# Shaping a nanobody against a Streptomyces DUF6924 protein

The target is a DUF6924 domain-containing protein from Streptomyces, and the sequence used here may be a single domain of it. The site spans helices and loops, with many acidic side chains set among hydrophobic ones.

Target sequence: MVELSGLSERSEFSPVIIRTDFTDEAAWQETTAELESSSPHDGDPAQSYDVVEAPELDGADTDAVLAAISADEELWEQLSVVFVADGTTMRAGHHALLAVTTMTREDFDDDEDYEAAVEFGREFRTVPSGVHSIHVNLELANMDFEEFSSSAHEDSEGVFRSFAER

Starting nanobody (VHH): QVQLVETGGGSVQAGDSLTLSCAASERISRFGVLGWYRQVPGKEREPVAALMRIRDRTNYADSVEGRFTISRDNAKNTMYLRMSSLKPEDTAVYYCAASRGLYLNSETAYWGQGTQVTVSS

Structure prediction before any mutation:
Amino acid sequence: MVELSGLSERSEFSPVIIRTDFTDEAAWQETTAELESSSPHDGDPAQSYDVVEAPELDGADTDAVLAAISADEELWEQLSVVFVADGTTMRAGHHALLAVTTMTREDFDDDEDYEAAVEFGREFRTVPSGVHSIHVNLELANMDFEEFSSSAHEDSEGVFRSFAER
Amino acid sequence: QVQLVETGGGSVQAGDSLTLSCAASERISRFGVLGWYRQVPGKEREPVAALMRIRDRTNYADSVEGRFTISRDNAKNTMYLRMSSLKPEDTAVYYCAASRGLYLNSETAYWGQGTQVTVSS
């Protein structure tokens, strides 16, 4: 089981980033630089996002990431979405992260409601500048996961882009 | 069909507390998400707090975290927003909202008519 204990001190408005590729530190630094520059907490030494860099998660897929998060009940109760920085993130010029819903079929009384929520999948790619907006809007139920995933589906590279980059 | 009615708004001084109520015309336990929004004249309506049936989660906008609490009473068919340590910046019209789905800004969401909260310095 992966230890996520450092996240227990996070603000509920801090996105959680799970690093699953450890082969390219320069690409990772470029990714975090973009995450930092697009945060609304600009200039605050307090974290604008939280990062998990557990070597045990090297190469982990979405199911393994969600399993690790769900084992931490406090964290699981706080997150509507988690973001994965994987090998694709490192290799792509846009450094898009994988946004993954924490909702499961068993969270719904009606399968139709679940199927609507995941109509365009349970995950989608986002540029780093979209991470905070996606997180906040889902946490406050202001937008649906489907609104972001359908937008990524329509993109020529399959990536959600922040409204400022459109 | 569904009607939501806010009460409890009014004028208070900075530092005071105020509790808003939102009575629903049908069982609030049937909604997937409940929430509060606020709107300052000339600005867009913004989310303040959400209560999701999924895992019974509560979440708050950064500007009110630690000061506001959303809750519900299924027996009274009412949701609440307890506001403490009020600031002049909290002055707005407050709206309650409910949706049977996963988010409040859908075409199927139900909205109250709003109640004014005014916080004097």

Numbering is sequential along each chain and follows no antibody scheme. All structures and binding outcomes here come from computation, and none has been measured. The starting nanobody has no reliably predicted position on the target.

## 1. What does N105L do in CDR3?

The change replaces the binder's polar Asn105, whose contacts are unknown at this stage, with leucine. Computed binding goes down, and the starting design remains the current lead. The variant cannot be placed reliably either, so contacts offer no explanation.

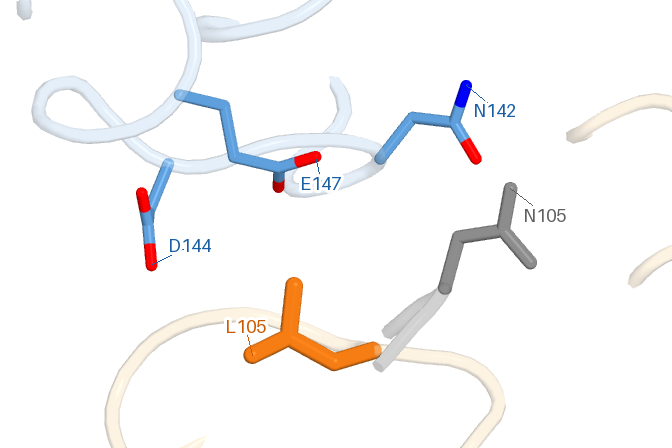
N105L is shown with the old side chain in gray, the new one in orange, and target residues Asn142, Asp144 and Glu147 in blue. Dashes in these pictures mark polar contacts in a single prediction; some don't hold up in repeat predictions, and the text doesn't count them.

## 2. How does A50G fare in CDR2?

The binder's Ala50, which has no dependable contacts to inspect, loses its methyl group. The result is a drop in computed binding, so alanine stays. Glycine may loosen the backbone, but with the placement still uncertain, that is a guess.

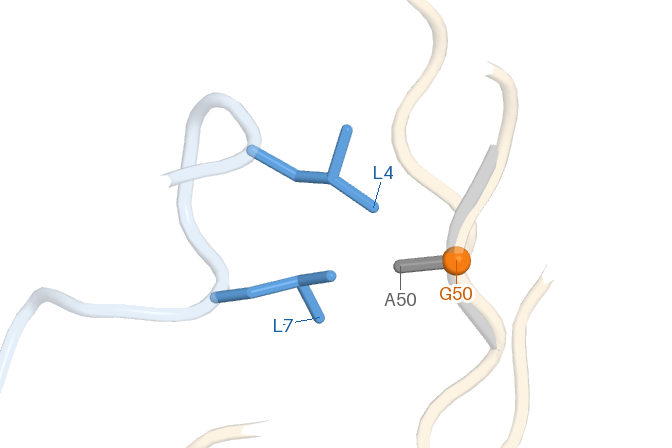
A50G is shown with the old binder laid onto the new pose, near target residues Leu4 and Leu7.

## 3. What follows from T108D?

Thr108 in the binder's CDR3, also without known partners, becomes a negatively charged aspartate. Computed binding goes up, and this design becomes the current lead. The nanobody now has a pose from which contacts can be read, yet its Asp108 makes no lasting contact with the target. The benefit may be indirect, perhaps through the shape of the loop.

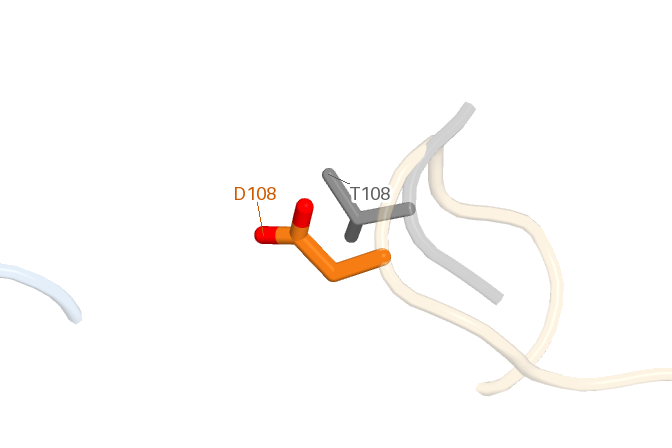
T108D is shown with no target residue close enough to be drawn.

## 4. Does the shift in branching of L102I matter?

The binder's Leu102, in CDR3, rests against target Asp107 and Phe108. With isoleucine in its place, computed binding rises, and the change is carried forward. Ile102 keeps only the contact with target Phe108, while binder Ile54 gains one with target Met103. Branching nearer the backbone may let the neighbouring loops settle differently.

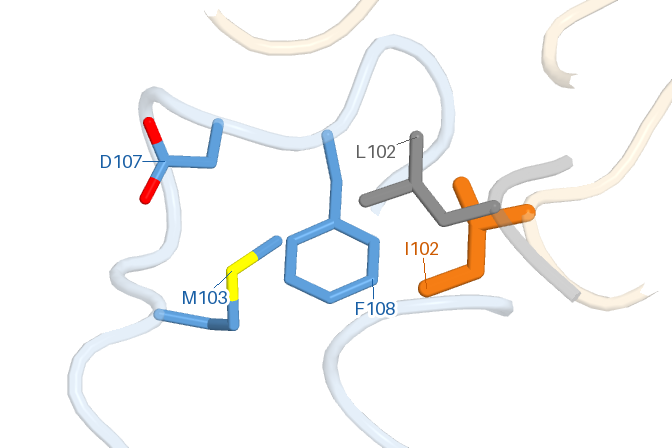
L102I is shown beside target residues Met103, Asp107 and Phe108.

## 5. What if I102N makes that position polar?

Asparagine replaces the binder's Ile102, which lies against target Phe108. Computed binding goes up, making this the current lead. Asn102 still touches that ring, and CDR2 gains contacts: binder Ile54 meets target Phe108, and binder Arg55 meets target Met103 and Asp107. A small polar residue may suit this acidic neighbourhood while leaving CDR2 room to approach.

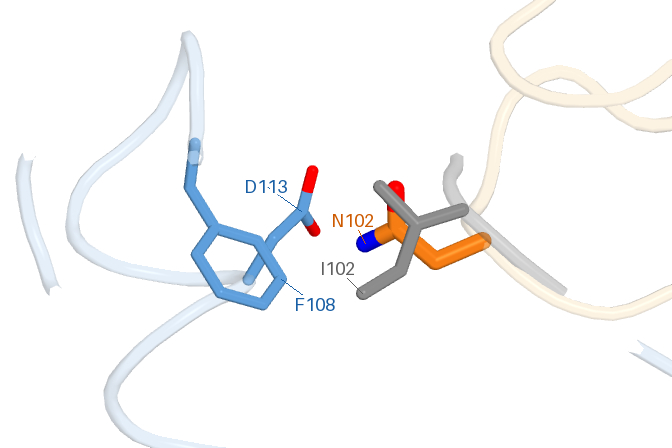
I102N is shown with target residues Phe108 and Asp113.

## 6. How does the interface respond to R57T?

The binder's Arg57, in CDR2, hydrogen-bonds to target Ser80 and to the backbone of target Glu77 and Gln78. Swapping it for threonine sends computed binding sharply down, and arginine is retained.

Thr57 only grazes target Glu77, probably because it is too short to reach the old partners. Binder Asp62 also loses touch with target Phe13. New hydrogen bonds, from binder Arg55 to target Thr102 and from binder Glu65 to target Ser11 and Glu12, do not compensate.

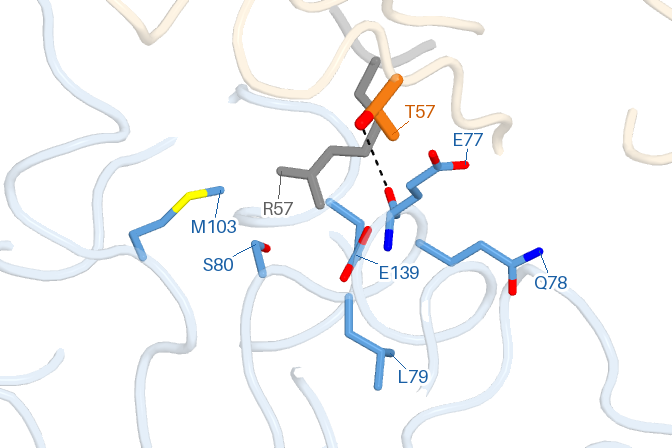
R57T is shown with target residues including Glu77, Gln78, Ser80 and Glu139.

## 7. What happens with R55T?

Threonine replaces the binder's Arg55, which hydrogen-bonds to the backbone of target Trp76 and Thr102. The arginine also lies along target Trp76, Met103 and Asp107, forming a salt bridge with the last. Computed binding falls steeply, so the current lead stands. The variant has no trustworthy pose, which suggests that arginine's reach and charge help anchor the nanobody.

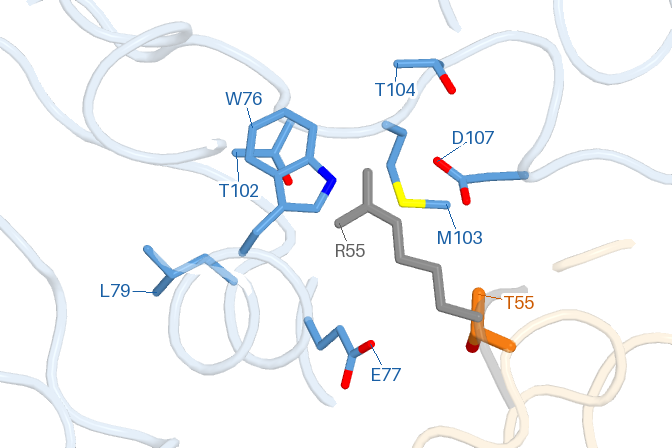
R55T is shown with target residues including Trp76, Thr102, Met103 and Asp107.

## 8. What does the aromatic ring of N102F bring?

The binder's Asn102, in contact with target Phe108, becomes phenylalanine. Computed binding goes down, and asparagine stays. The new ring touches target Asp113 as well as Phe108, but a nonpolar ring is probably a poor partner for a carboxylate. An added contact need not be a favorable one.

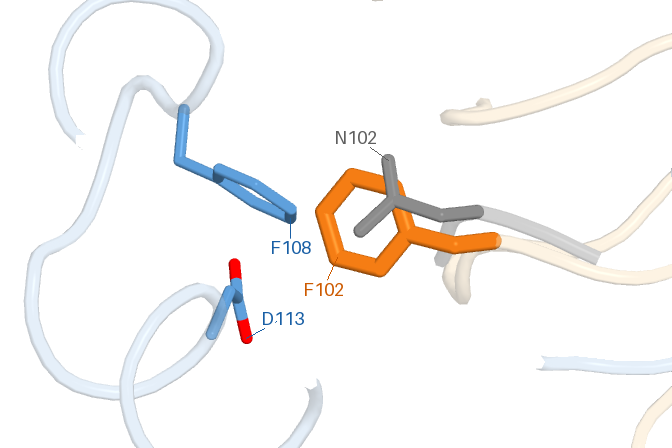
N102F is shown next to target residues Phe108 and Asp113.

## 9. How does N59Y play out?

In CDR2, the binder's Asn59 sits against target Glu139 and hydrogen-bonds to both its side chain and its backbone. Tyrosine here brings a large drop in computed binding and is not kept. The nanobody can no longer be placed with confidence. The bulky ring plausibly cannot fit where the small amide made its bonds.

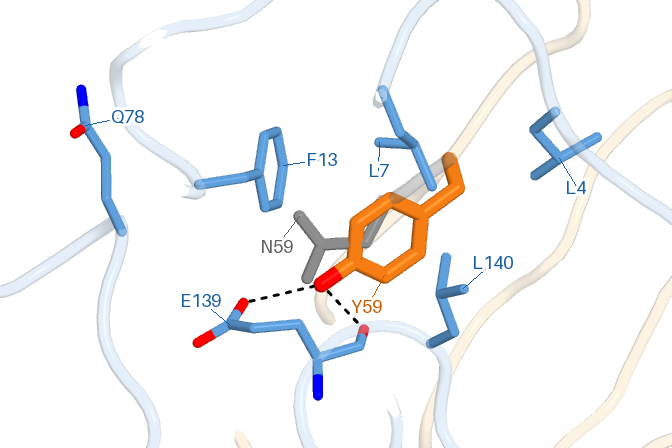
N59Y is shown with target residues including Phe13, Gln78, Glu139 and Leu140.

## 10. What is the effect of M52I?

The binder's flexible Met52, in CDR2, touches target Ala141 and is exchanged for isoleucine. Computed binding rises, and the change joins the current lead. Ile52 keeps the same partner, while binder Asn102 gains a hydrogen bond to target Asp113. A stiffer hydrophobic side chain may cover the alanine while steadying the adjacent loops.

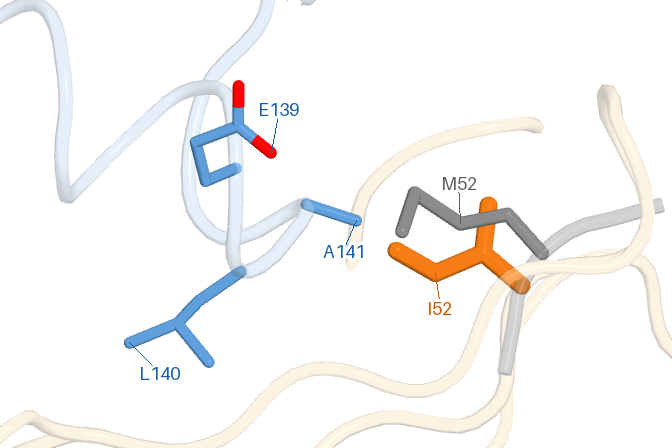
M52I is shown facing target residues Glu139, Leu140 and Ala141.

## 11. What comes of R57W?

In the current lead, binder Arg57 hydrogen-bonds to target Ser80 and forms a salt bridge with target Glu139. With tryptophan there, computed binding goes far down, and the change is dropped.

Trp57 lies against target Glu77, Leu79 and Ser80 and bonds to the Glu77 backbone, but both of arginine's polar links are gone. Binder Arg55 also loses target Met103, and binder Asn102 loses its bond to target Asp113. Taken with the threonine result, this suggests that the position needs a long, positive side chain.

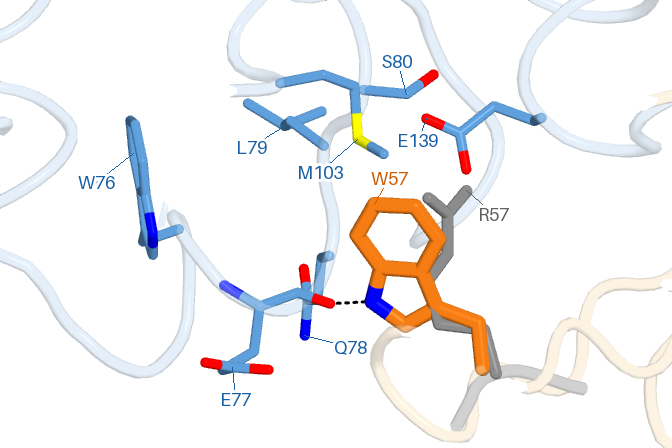
R57W is shown with target residues including Glu77, Leu79, Ser80 and Glu139.

## 12. Does the larger ring of Y103W make a difference?

Tryptophan replaces the binder's Tyr103, a CDR3 residue resting on target Met143 and Asp144. Computed binding declines, so tyrosine remains. Trp103 touches the same residues, but the hydrogen bond between binder Asn102 and target Asp113 disappears. The extra bulk may nudge its neighbour out of position.

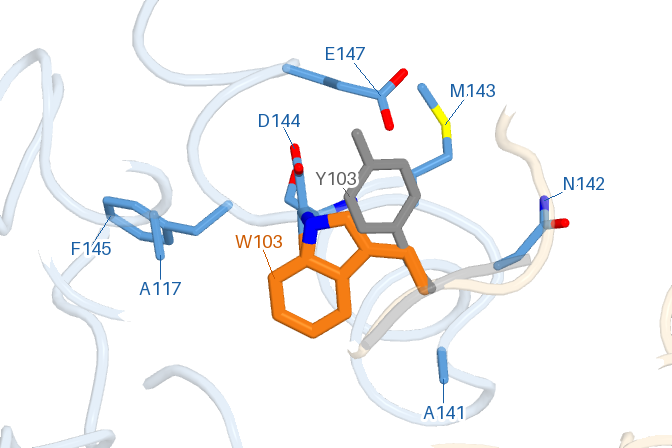
Y103W is shown with target residues including Met143, Asp144 and Phe145.

## 13. Where does L104I leave the design?

The binder's Leu104, whose backbone hydrogen-bonds to that of target Ala141, becomes isoleucine. Computed binding holds about level, and the current lead keeps leucine. Ile104 makes the same bond, and a link between backbones probably depends little on which of these similar side chains is present.

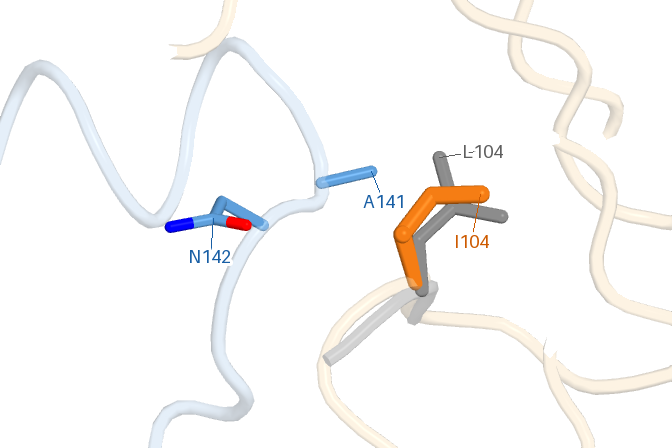
L104I is shown alongside target residues Ala141 and Asn142.

## 14. What does N59K do beside target Glu139?

Lysine replaces the binder's Asn59, which touches that glutamate and hydrogen-bonds to its side chain and backbone. Computed binding goes up, and this design takes over as the current lead.

Lys59 lies along target Glu139, forms a salt bridge with it, and hydrogen-bonds to the side chain and backbone of target Gln78. Binder Arg57 gives up its own bridge to that glutamate, and binder Ala50 loses contact with target Leu140. Unlike tyrosine, lysine is slender, flexible and positive, which likely suits this acidic spot.

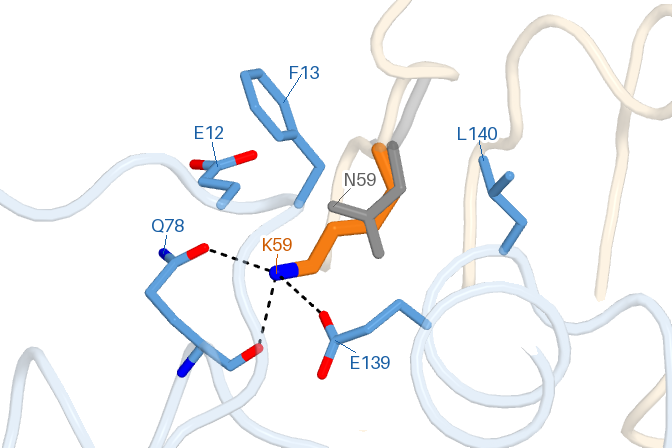
N59K is shown with target residues including Gln78, Glu139 and Leu140.

## 15. How does CDR2 respond to R55P?

Binder Arg55 now hydrogen-bonds to the target backbone at Trp76, Leu79 and Thr102, and to the Thr102 side chain. It also touches target Trp76, Glu77, Met103 and Asp107, keeping its salt bridge to the last. Proline in its place drives computed binding sharply down and is not carried forward.

Pro55 merely brushes target Asp107. The binder's Ile54, Lys59 and Asn102 lose links to target Phe108, Gln78 and Asp113 respectively, despite new contacts at binder Ala50 and Arg57. Proline may distort the loop, but since threonine also fares badly, losing arginine is the likelier common cause.

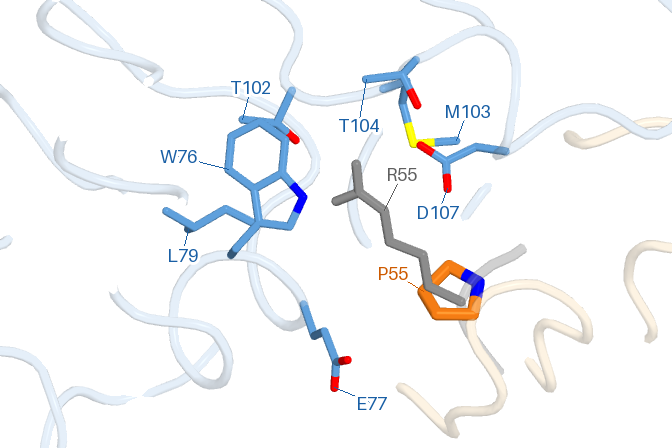
R55P is shown with target residues including Trp76, Leu79, Thr102 and Asp107.

## 16. What happens when T58G removes a side chain?

The binder's Thr58, in CDR2, has no persistent contact with the target. With glycine there, computed binding goes down, so threonine stays.

Gly58 has no lasting target contact either, but its neighbours shift. Binder Arg55 loses its packing against target Glu77 and Asp107 and its bond to the target's Thr102 side chain. Meanwhile binder Arg57 gains contacts with target Glu12 and Gln78, and binder Ala50 with target Leu140. Threonine may support the backbone shape that positions the arginines.

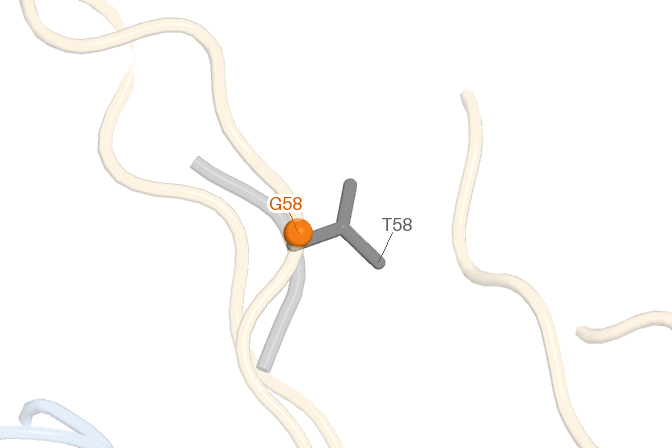
T58G is shown with no target residue near enough to be drawn.

## Which design is best overall?

The best design is that of the fourteenth change, combining T108D, L102N (by way of isoleucine), M52I and N59K. Its computed binding is far above that of the start, and its interface is predicted with confidence.

Final sequence: QVQLVETGGGSVQAGDSLTLSCAASERISRFGVLGWYRQVPGKEREPVAALIRIRDRTKYADSVEGRFTISRDNAKNTMYLRMSSLKPEDTAVYYCAASRGNYLNSEDAYWGQGTQVTVSS

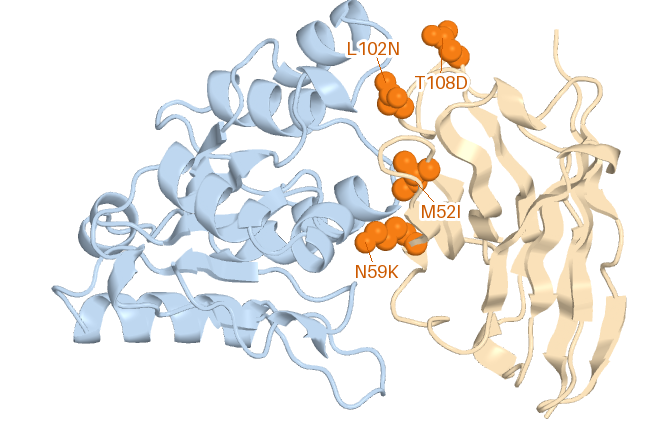
The whole final complex is shown with the target in pale blue, the binder in pale orange, and the side chains that differ from the start as orange spheres.

## What does this target want from a binder?

The predictions favor long, positive side chains in the binder's CDR2. Arg55 pairs with target Asp107 and bonds to the target backbone, Arg57 reaches target Ser80, and Lys59 engages target Gln78 and Glu139. Binder Arg53 pairs with target Asp109, though no design tests it. At binder position 52, isoleucine is favored over methionine against target Ala141.

In CDR3, they favor a small polar Asn102 beside target Phe108 and Asp113, and Tyr103 over tryptophan against target Met143 and Asp144. Binder Leu104 and Asn105 bond backbone to backbone with target Ala141 and Asn142, and isoleucine serves about as well at 104. Binder Asp108 and Thr58 appear to help indirectly.

The predictions argue against replacing the binder's arginines at 55 and 57, adding aromatic bulk at 59, 102 or 103, and placing glycine at 58. Glycine at 50 and leucine at 105 are also disfavored, though both are tested only before the nanobody has a reliable pose.